# Designing a minibinder for an At1g61320/AtMIF1 LRR protein

The target is an At1g61320/AtMIF1 LRR domain-containing protein from Triticeae, possibly a single domain of it.

Target sequence: MRSLTNLSLSFVHITGDELGFLLSSSFSLEQLDLSCCSEIISLKIPCLQHLMCLKVSKCDILQVIESKAPNISSFHFNGDQQVQLLLGESLQLKKITISHSCVLRYARVMLPSTIPNLETLTIYSVLDEMDSPPMLPSKFVHLKYLNIKIPRWTFPPACDILLFISFLDACPCLETFHLHVSNCPCCNIY

Starting binder: MRSIYITRTFKVKDLEEAKKKLKKSLEQLEGIEISGLYFEVIDENGDILIKIESKEELKEFVESI

The site includes a target strand, Thr176 to Ser182, and a helical patch containing Ile161, Leu162, Ile165 and Leu168. The 65-residue binder lays its first strand alongside the target's, pairing through backbone hydrogen bonds, while its first helix rests on target Asp160 and Ile161. Throughout, residues numbered above 150 belong to the target and all others to the binder.

All structures and binding changes here are predictions, not measurements. Each design is made from, and compared with, the best so far: the incumbent.

## Design 1

Problem: Evaluate how histidine in place of Tyr5 and serine in place of Ile42 affect the binder.

Solution: It probably matches the incumbent, which stays. His5 keeps the backbone bonds to Phe177 and Leu179 and the packing on His178, but loses Thr176, suggesting that this contact is dispensable. Position 42 makes no lasting target contact either way.

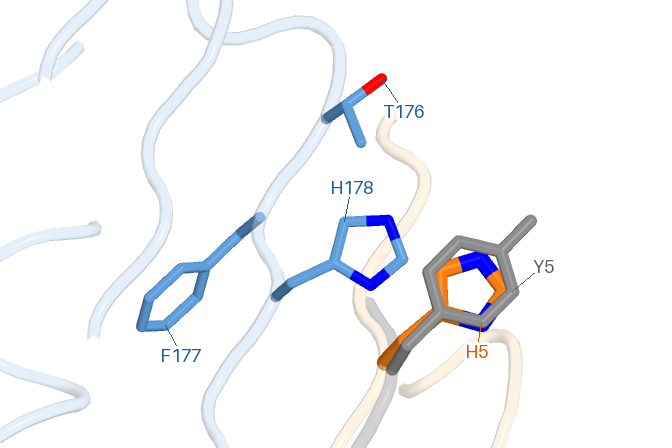
Histidine in place of Tyr5 near Thr176, Phe177 and His178, with the old side chain gray, the new one orange and target residues blue. These views use one predicted model apiece and draw its polar contacts as dashes; only those that persist from model to model count as bonds in the text.

## Design 2

Problem: Does phenylalanine in place of Gln28 leave binding unchanged?

Solution: No, predicted binding goes down. Gln28, on the first helix, lies against Asp160. A bulky ring unable to hydrogen-bond may suit that acidic neighbor poorly, though the variant cannot be placed reliably on the target.

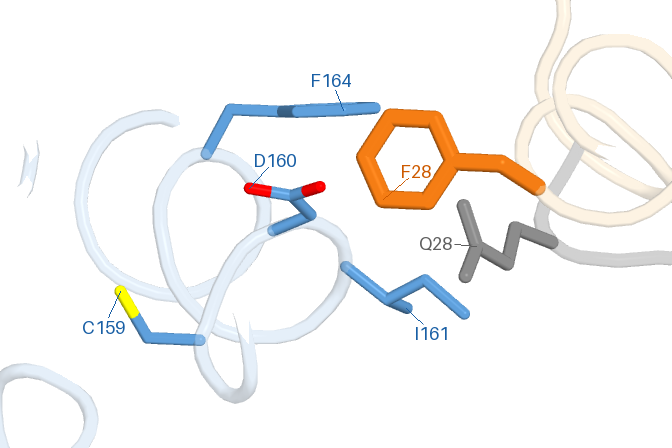
Phenylalanine in place of Gln28 near Asp160, Ile161 and Phe164.

## Design 3

Problem: How is binding affected by lysine in place of Ile6 and glutamine in place of Arg8?

Solution: Very negatively, the prediction says. On the pairing strand, Ile6 grazes Ile161 and Leu179, and Arg8 rests on Val181. A charge among these hydrophobic groups could be costly, but the new binding geometry is uncertain and either substitution could contribute.

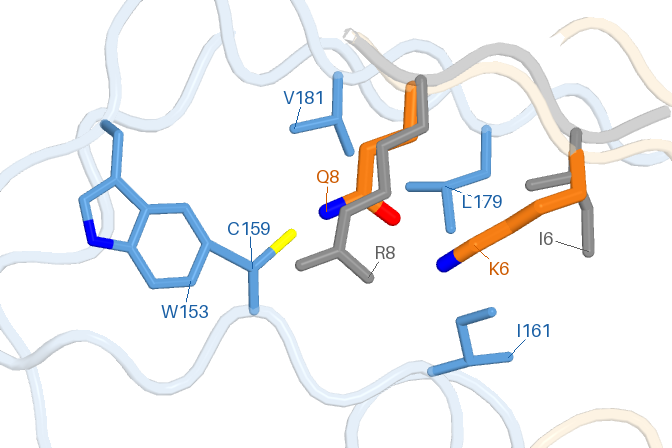
Lysine in place of Ile6 and glutamine in place of Arg8, overlaid on the earlier pose near Ile161, Leu179 and Val181.

## Design 4

Problem: Evaluate glutamate in place of Arg2 together with isoleucine in place of Leu29.

Solution: The pair probably underperforms the incumbent. Arg2, just before the strand, hydrogen-bonds to the Leu168 backbone, and helical Leu29 touches Ile161. No dependable pose emerges, but glutamate may be unable to replace that bond and could repel Glu175.

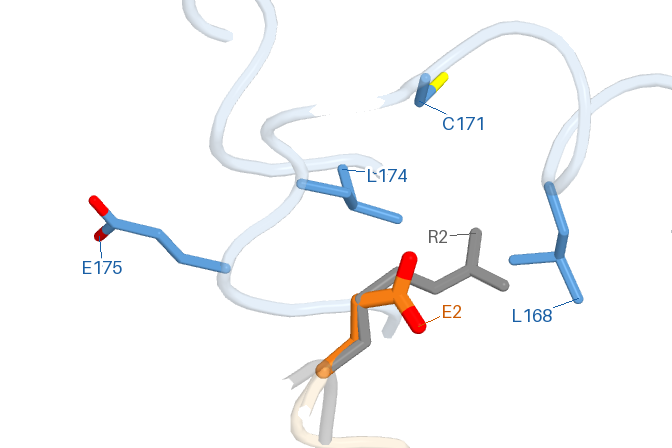
Glutamate in place of Arg2 near Leu168, Leu174 and Glu175.

## Design 5

Problem: Is binding unchanged with valine in place of Ile6 and methionine in place of Ile32?

Solution: No, it is expected to fall. Ile6 only brushes Ile161 and Leu179, as loop residue Ile32 does Ile165. Both replacements remain hydrophobic, so shape may matter, though the variant's placement is too uncertain to tell.

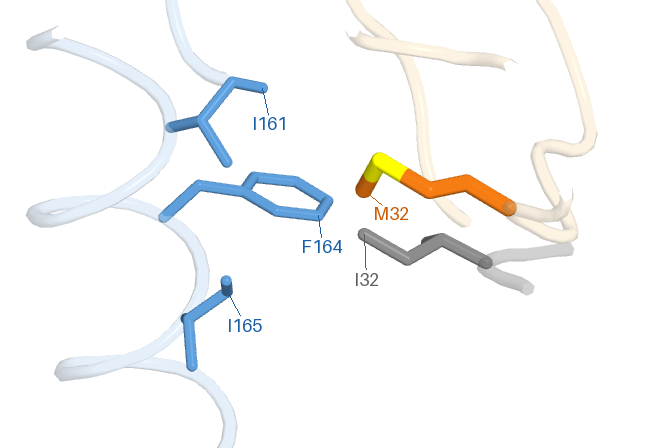
Methionine in place of Ile32 near Ile161, Phe164 and Ile165.

## Design 6

Problem: How is binding affected by tryptophan in place of Arg2 and arginine in place of Ser3?

Solution: Negatively, in the model. The arginine that bonds to Leu168 is gone, and a long side chain replaces Ser3, whose backbone pairs with Glu175 and Phe177. Either might disturb this end of the strand; the new contacts are unresolved.

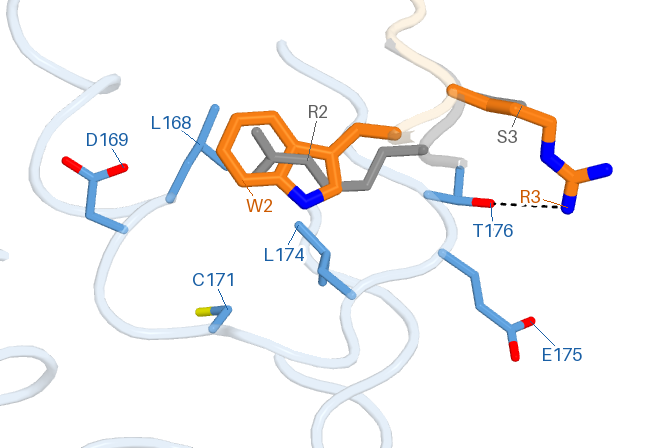
Tryptophan in place of Arg2 and arginine in place of Ser3 near Leu168, Glu175 and Thr176.

## Design 7

Problem: Evaluate serine in place of Tyr5.

Solution: It probably falls short of the incumbent. Tyr5 covers Thr176 and His178, and the variant has no trustworthy pose. Since histidine appears tolerated here, serine may simply offer too little surface to His178.

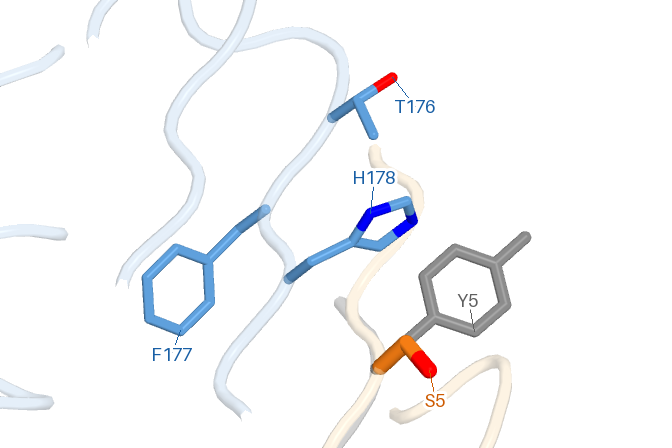
Serine in place of Tyr5 near Thr176, Phe177 and His178.

## Design 8

Problem: Do lysine in place of Arg2 and threonine in place of Ser3 leave binding unchanged?

Solution: No, computed binding weakens. Lysine keeps the charge but lacks arginine's flat bonding group, while threonine adds a branch where the backbone pairs with Glu175 and Phe177. With the pose in doubt, neither can be singled out.

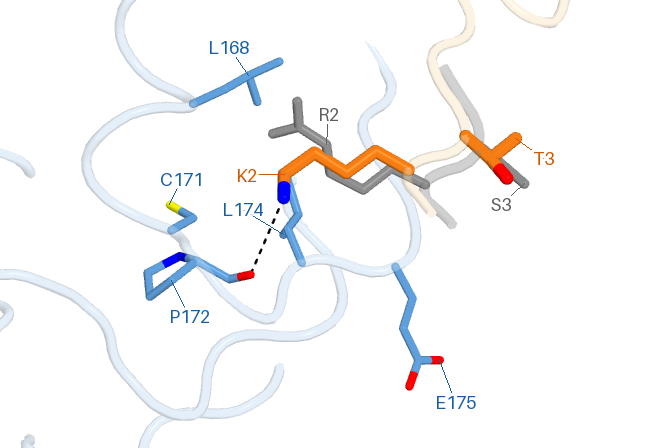
Lysine in place of Arg2 and threonine in place of Ser3 near Leu168, Leu174 and Glu175.

## Design 9

Problem: How is binding affected by valine in place of Ile6 and glycine in place of Lys11?

Solution: Negatively, by prediction. Lys11 just reaches Asn183 from the strand's far end. Glycine may loosen that end, and valine may fall short of Leu179, but no reliable complex is available to check either idea.

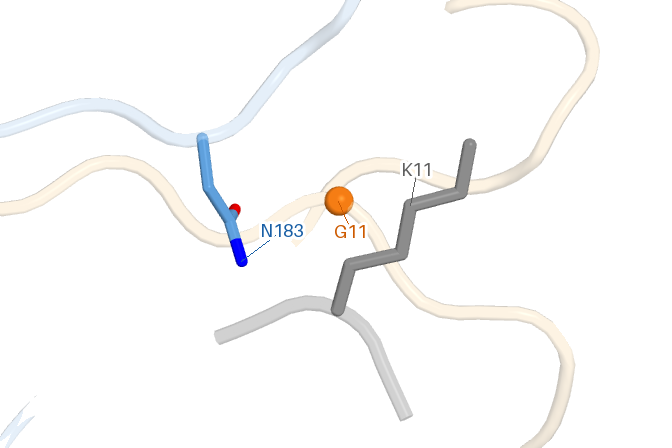
Glycine in place of Lys11 near Asn183.

## Design 10

Problem: Evaluate valine in place of Ile4 with phenylalanine in place of Tyr5.

Solution: They probably underperform the incumbent. Ile4 sits on Phe177 and Tyr5 on Thr176 and His178. Valine trims a carbon and phenylalanine drops a hydroxyl; either might matter, as the variant's docking is uncertain.

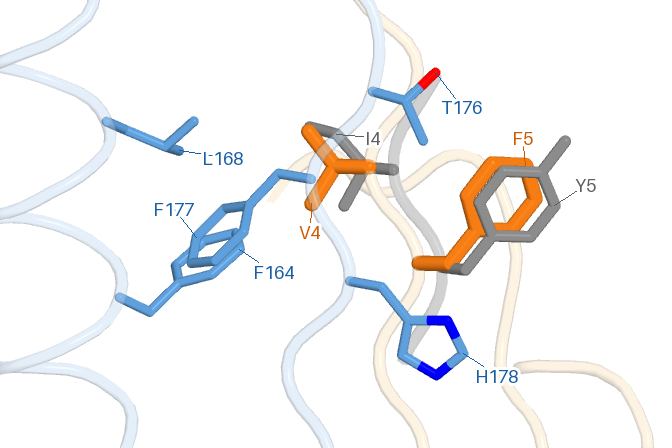
Valine in place of Ile4 and phenylalanine in place of Tyr5 near Thr176, Phe177 and His178.

## Design 11

Problem: Is binding unchanged with glutamate in place of Thr7 and tyrosine in place of Lys11?

Solution: No, predicted binding goes up, and this becomes the incumbent. Glu7 keeps threonine's backbone bonds to Leu179 and Val181 and its packing on His180, and the longer side chain also hydrogen-bonds to His178. Tyr11 spreads across Asn183, Cys184 and Pro185, where lysine hardly made contact. Either or both may outweigh the loss of Arg2's bond to Leu168 and of the packing by Arg8 and Leu29.

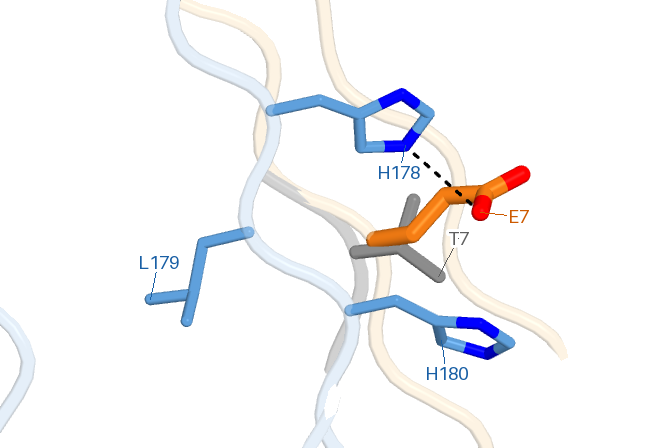
Glutamate in place of Thr7 near His178, Leu179 and His180.

## Design 12

Problem: How is binding affected by histidine in place of Arg2?

Solution: Negatively, as modelled. Arg2 now lies along Leu168 and Leu174, whereas histidine touches Glu175 instead. Losing the leucines plausibly costs more than Leu29 recovers by returning to Ile161.

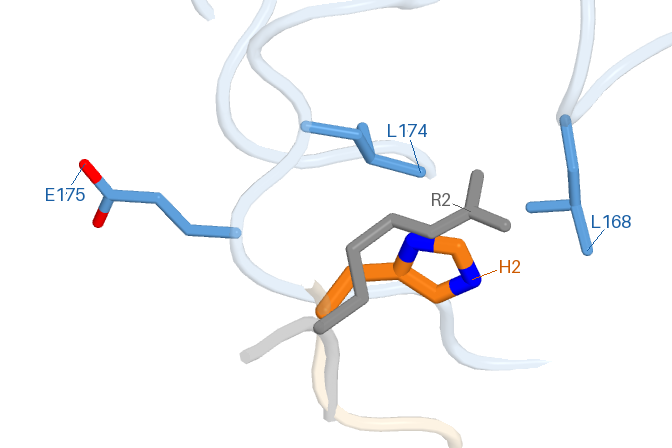
Histidine in place of Arg2 near Leu168, Leu174 and Glu175.

## Design 13

Problem: Evaluate alanine in place of Ser3 with lysine in place of Ile6.

Solution: This probably underperforms the incumbent by a wide margin. Ser3 pairs through its backbone, which alanine could also do, while Ile6 now nestles against Leu179. The pose is unreliable and lysine is not tested alone, but its presence in another steep drop suggests that this spot dislikes charge.

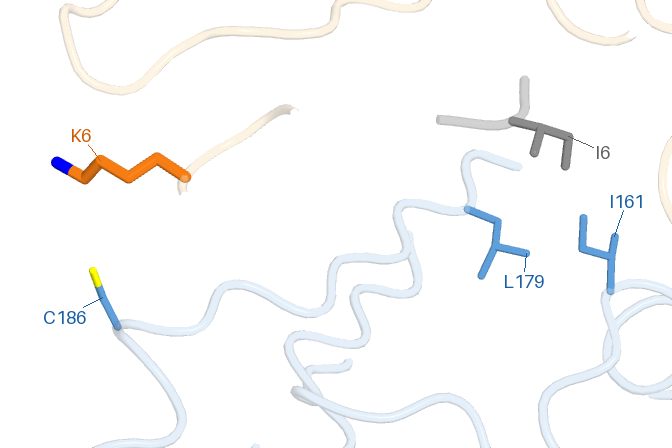
Lysine in place of Ile6, overlaid on the earlier pose near Ile161, Leu179 and Cys186.

## Design 14

Problem: Does histidine in place of Tyr11 leave binding unchanged?

Solution: Yes, the prediction is about the same, so Tyr11 stays. Histidine also covers Asn183, Cys184 and Pro185, and its backbone hydrogen-bonds to Asn183. Either flat ring seems to fit this loop.

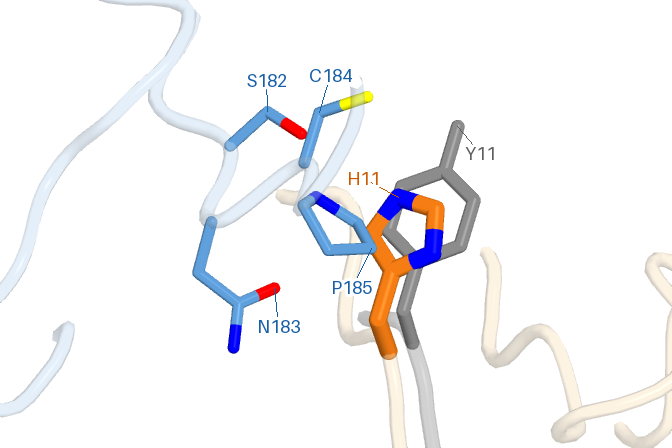
Histidine in place of Tyr11 near Asn183, Cys184 and Pro185.

## Design 15

Problem: How is binding affected by histidine in place of Arg2 and lysine in place of Gln28?

Solution: Very negatively, according to the model. His2 touches Leu168 and Glu175 but loses Leu174. Lys28 settles on Asp160, where glutamine only skims Asp160 and Ile161. The drop exceeds that for His2 alone, implicating lysine despite its seemingly favorable charge; the contacts do not show why.

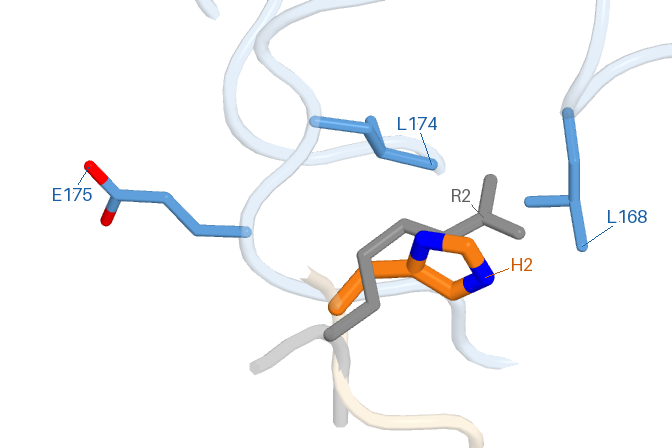
Histidine in place of Arg2 near Leu168, Leu174 and Glu175.

## Design 16

Problem: Evaluate tryptophan in place of Ser3.

Solution: It probably trails the incumbent. The backbone bonds to Glu175 and Phe177 survive, and the ring adds packing on Thr176. These contacts do not explain the decline, and show that extra contact need not help.

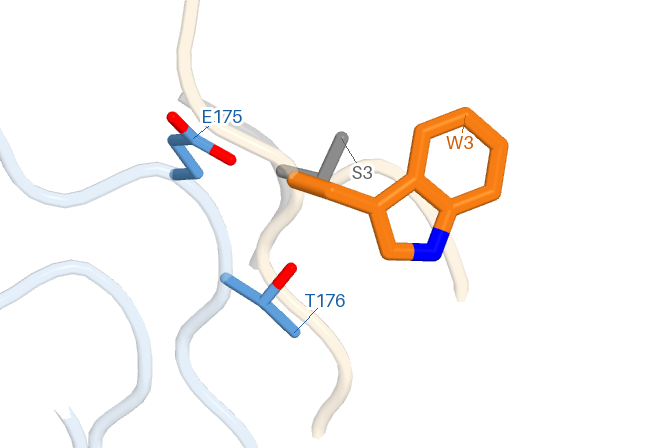
Tryptophan in place of Ser3 near Glu175 and Thr176.

## Design 17

Problem: Does leucine in place of Phe10 leave binding unchanged?

Solution: No, it is predicted to rise, and Leu10 joins the incumbent. Both strand residues make only glancing contact with Asn183, but Ile32 now packs against Ile165. The smaller side chain may help indirectly, by letting the binder settle differently.

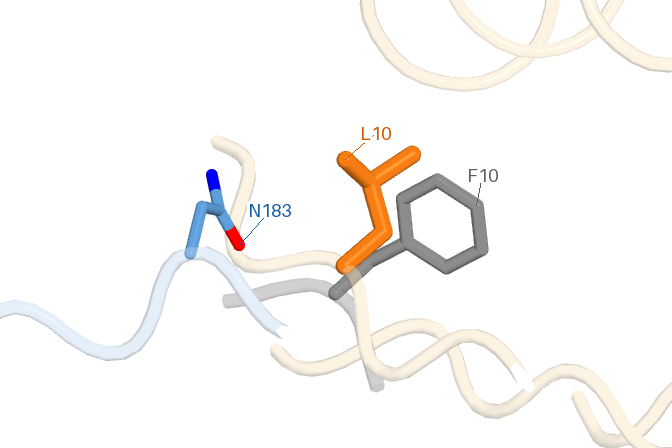
Leucine in place of Phe10 near Asn183.

## Design 18

Problem: How is binding affected by isoleucine in place of Lys21 and tyrosine in place of Phe61?

Solution: Positively, in the prediction, and both are kept. Lys21, on the first helix, has no persistent target contact, whereas isoleucine meets Phe155, a natural hydrophobic partner. Position 61, on the second helix, has none before or after. Ile21 is the likelier contributor, though it is not tested alone.

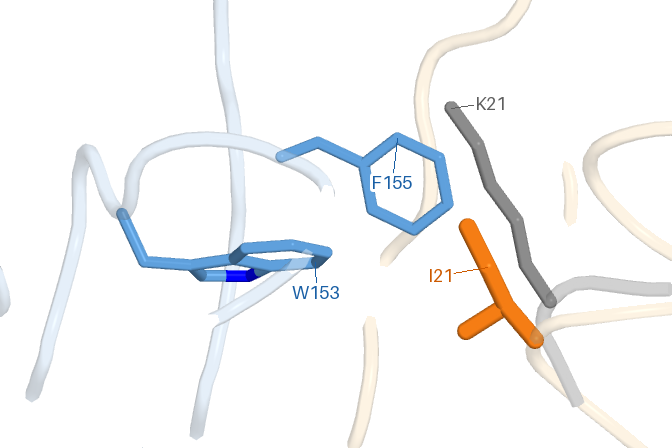
Isoleucine in place of Lys21 near Trp153 and Phe155.

## The overall best design

Design 18 carries Glu7, Leu10, Tyr11, Ile21 and Tyr61. It is predicted to bind far better than the start, with a confidently modelled interface.

Final binder: MRSIYIERTLYVKDLEEAKKILKKSLEQLEGIEISGLYFEVIDENGDILIKIESKEELKEYVESI

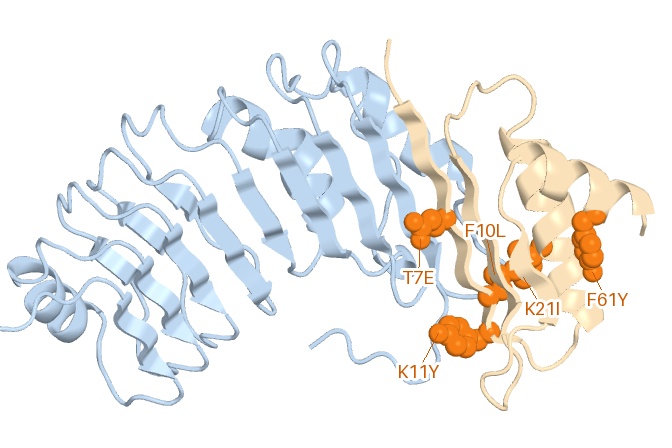
The final complex, with the target pale blue, the binder pale orange and side chains that differ from the start as orange spheres.

## What this target wants

The predictions favor a binder strand that pairs, through positions 3, 5, 7 and 9, with the target from Glu175 to Asn183. Along it they favor isoleucines at 4 and 6 against Phe177 and Leu179, tyrosine or histidine at 5 over His178, and polar partners for the target's histidines: Glu7 bonds to His178 and Thr9 to His180. Leu10 finally rests on Trp153, and position 11 suits a ring over Asn183 to Pro185.

Beyond the strand, they favor hydrophobic Ile21 on Phe155 and Ile32 on Ile165, with Gln28 hydrogen-bonding to the backbone of Ile161 and Leu162.

They disfavor replacing Arg2 or Gln28, tryptophan at 3 and serine at 5. Lysine at 6 looks especially risky and valine there also looks unfavorable, although both are seen only alongside other substitutions.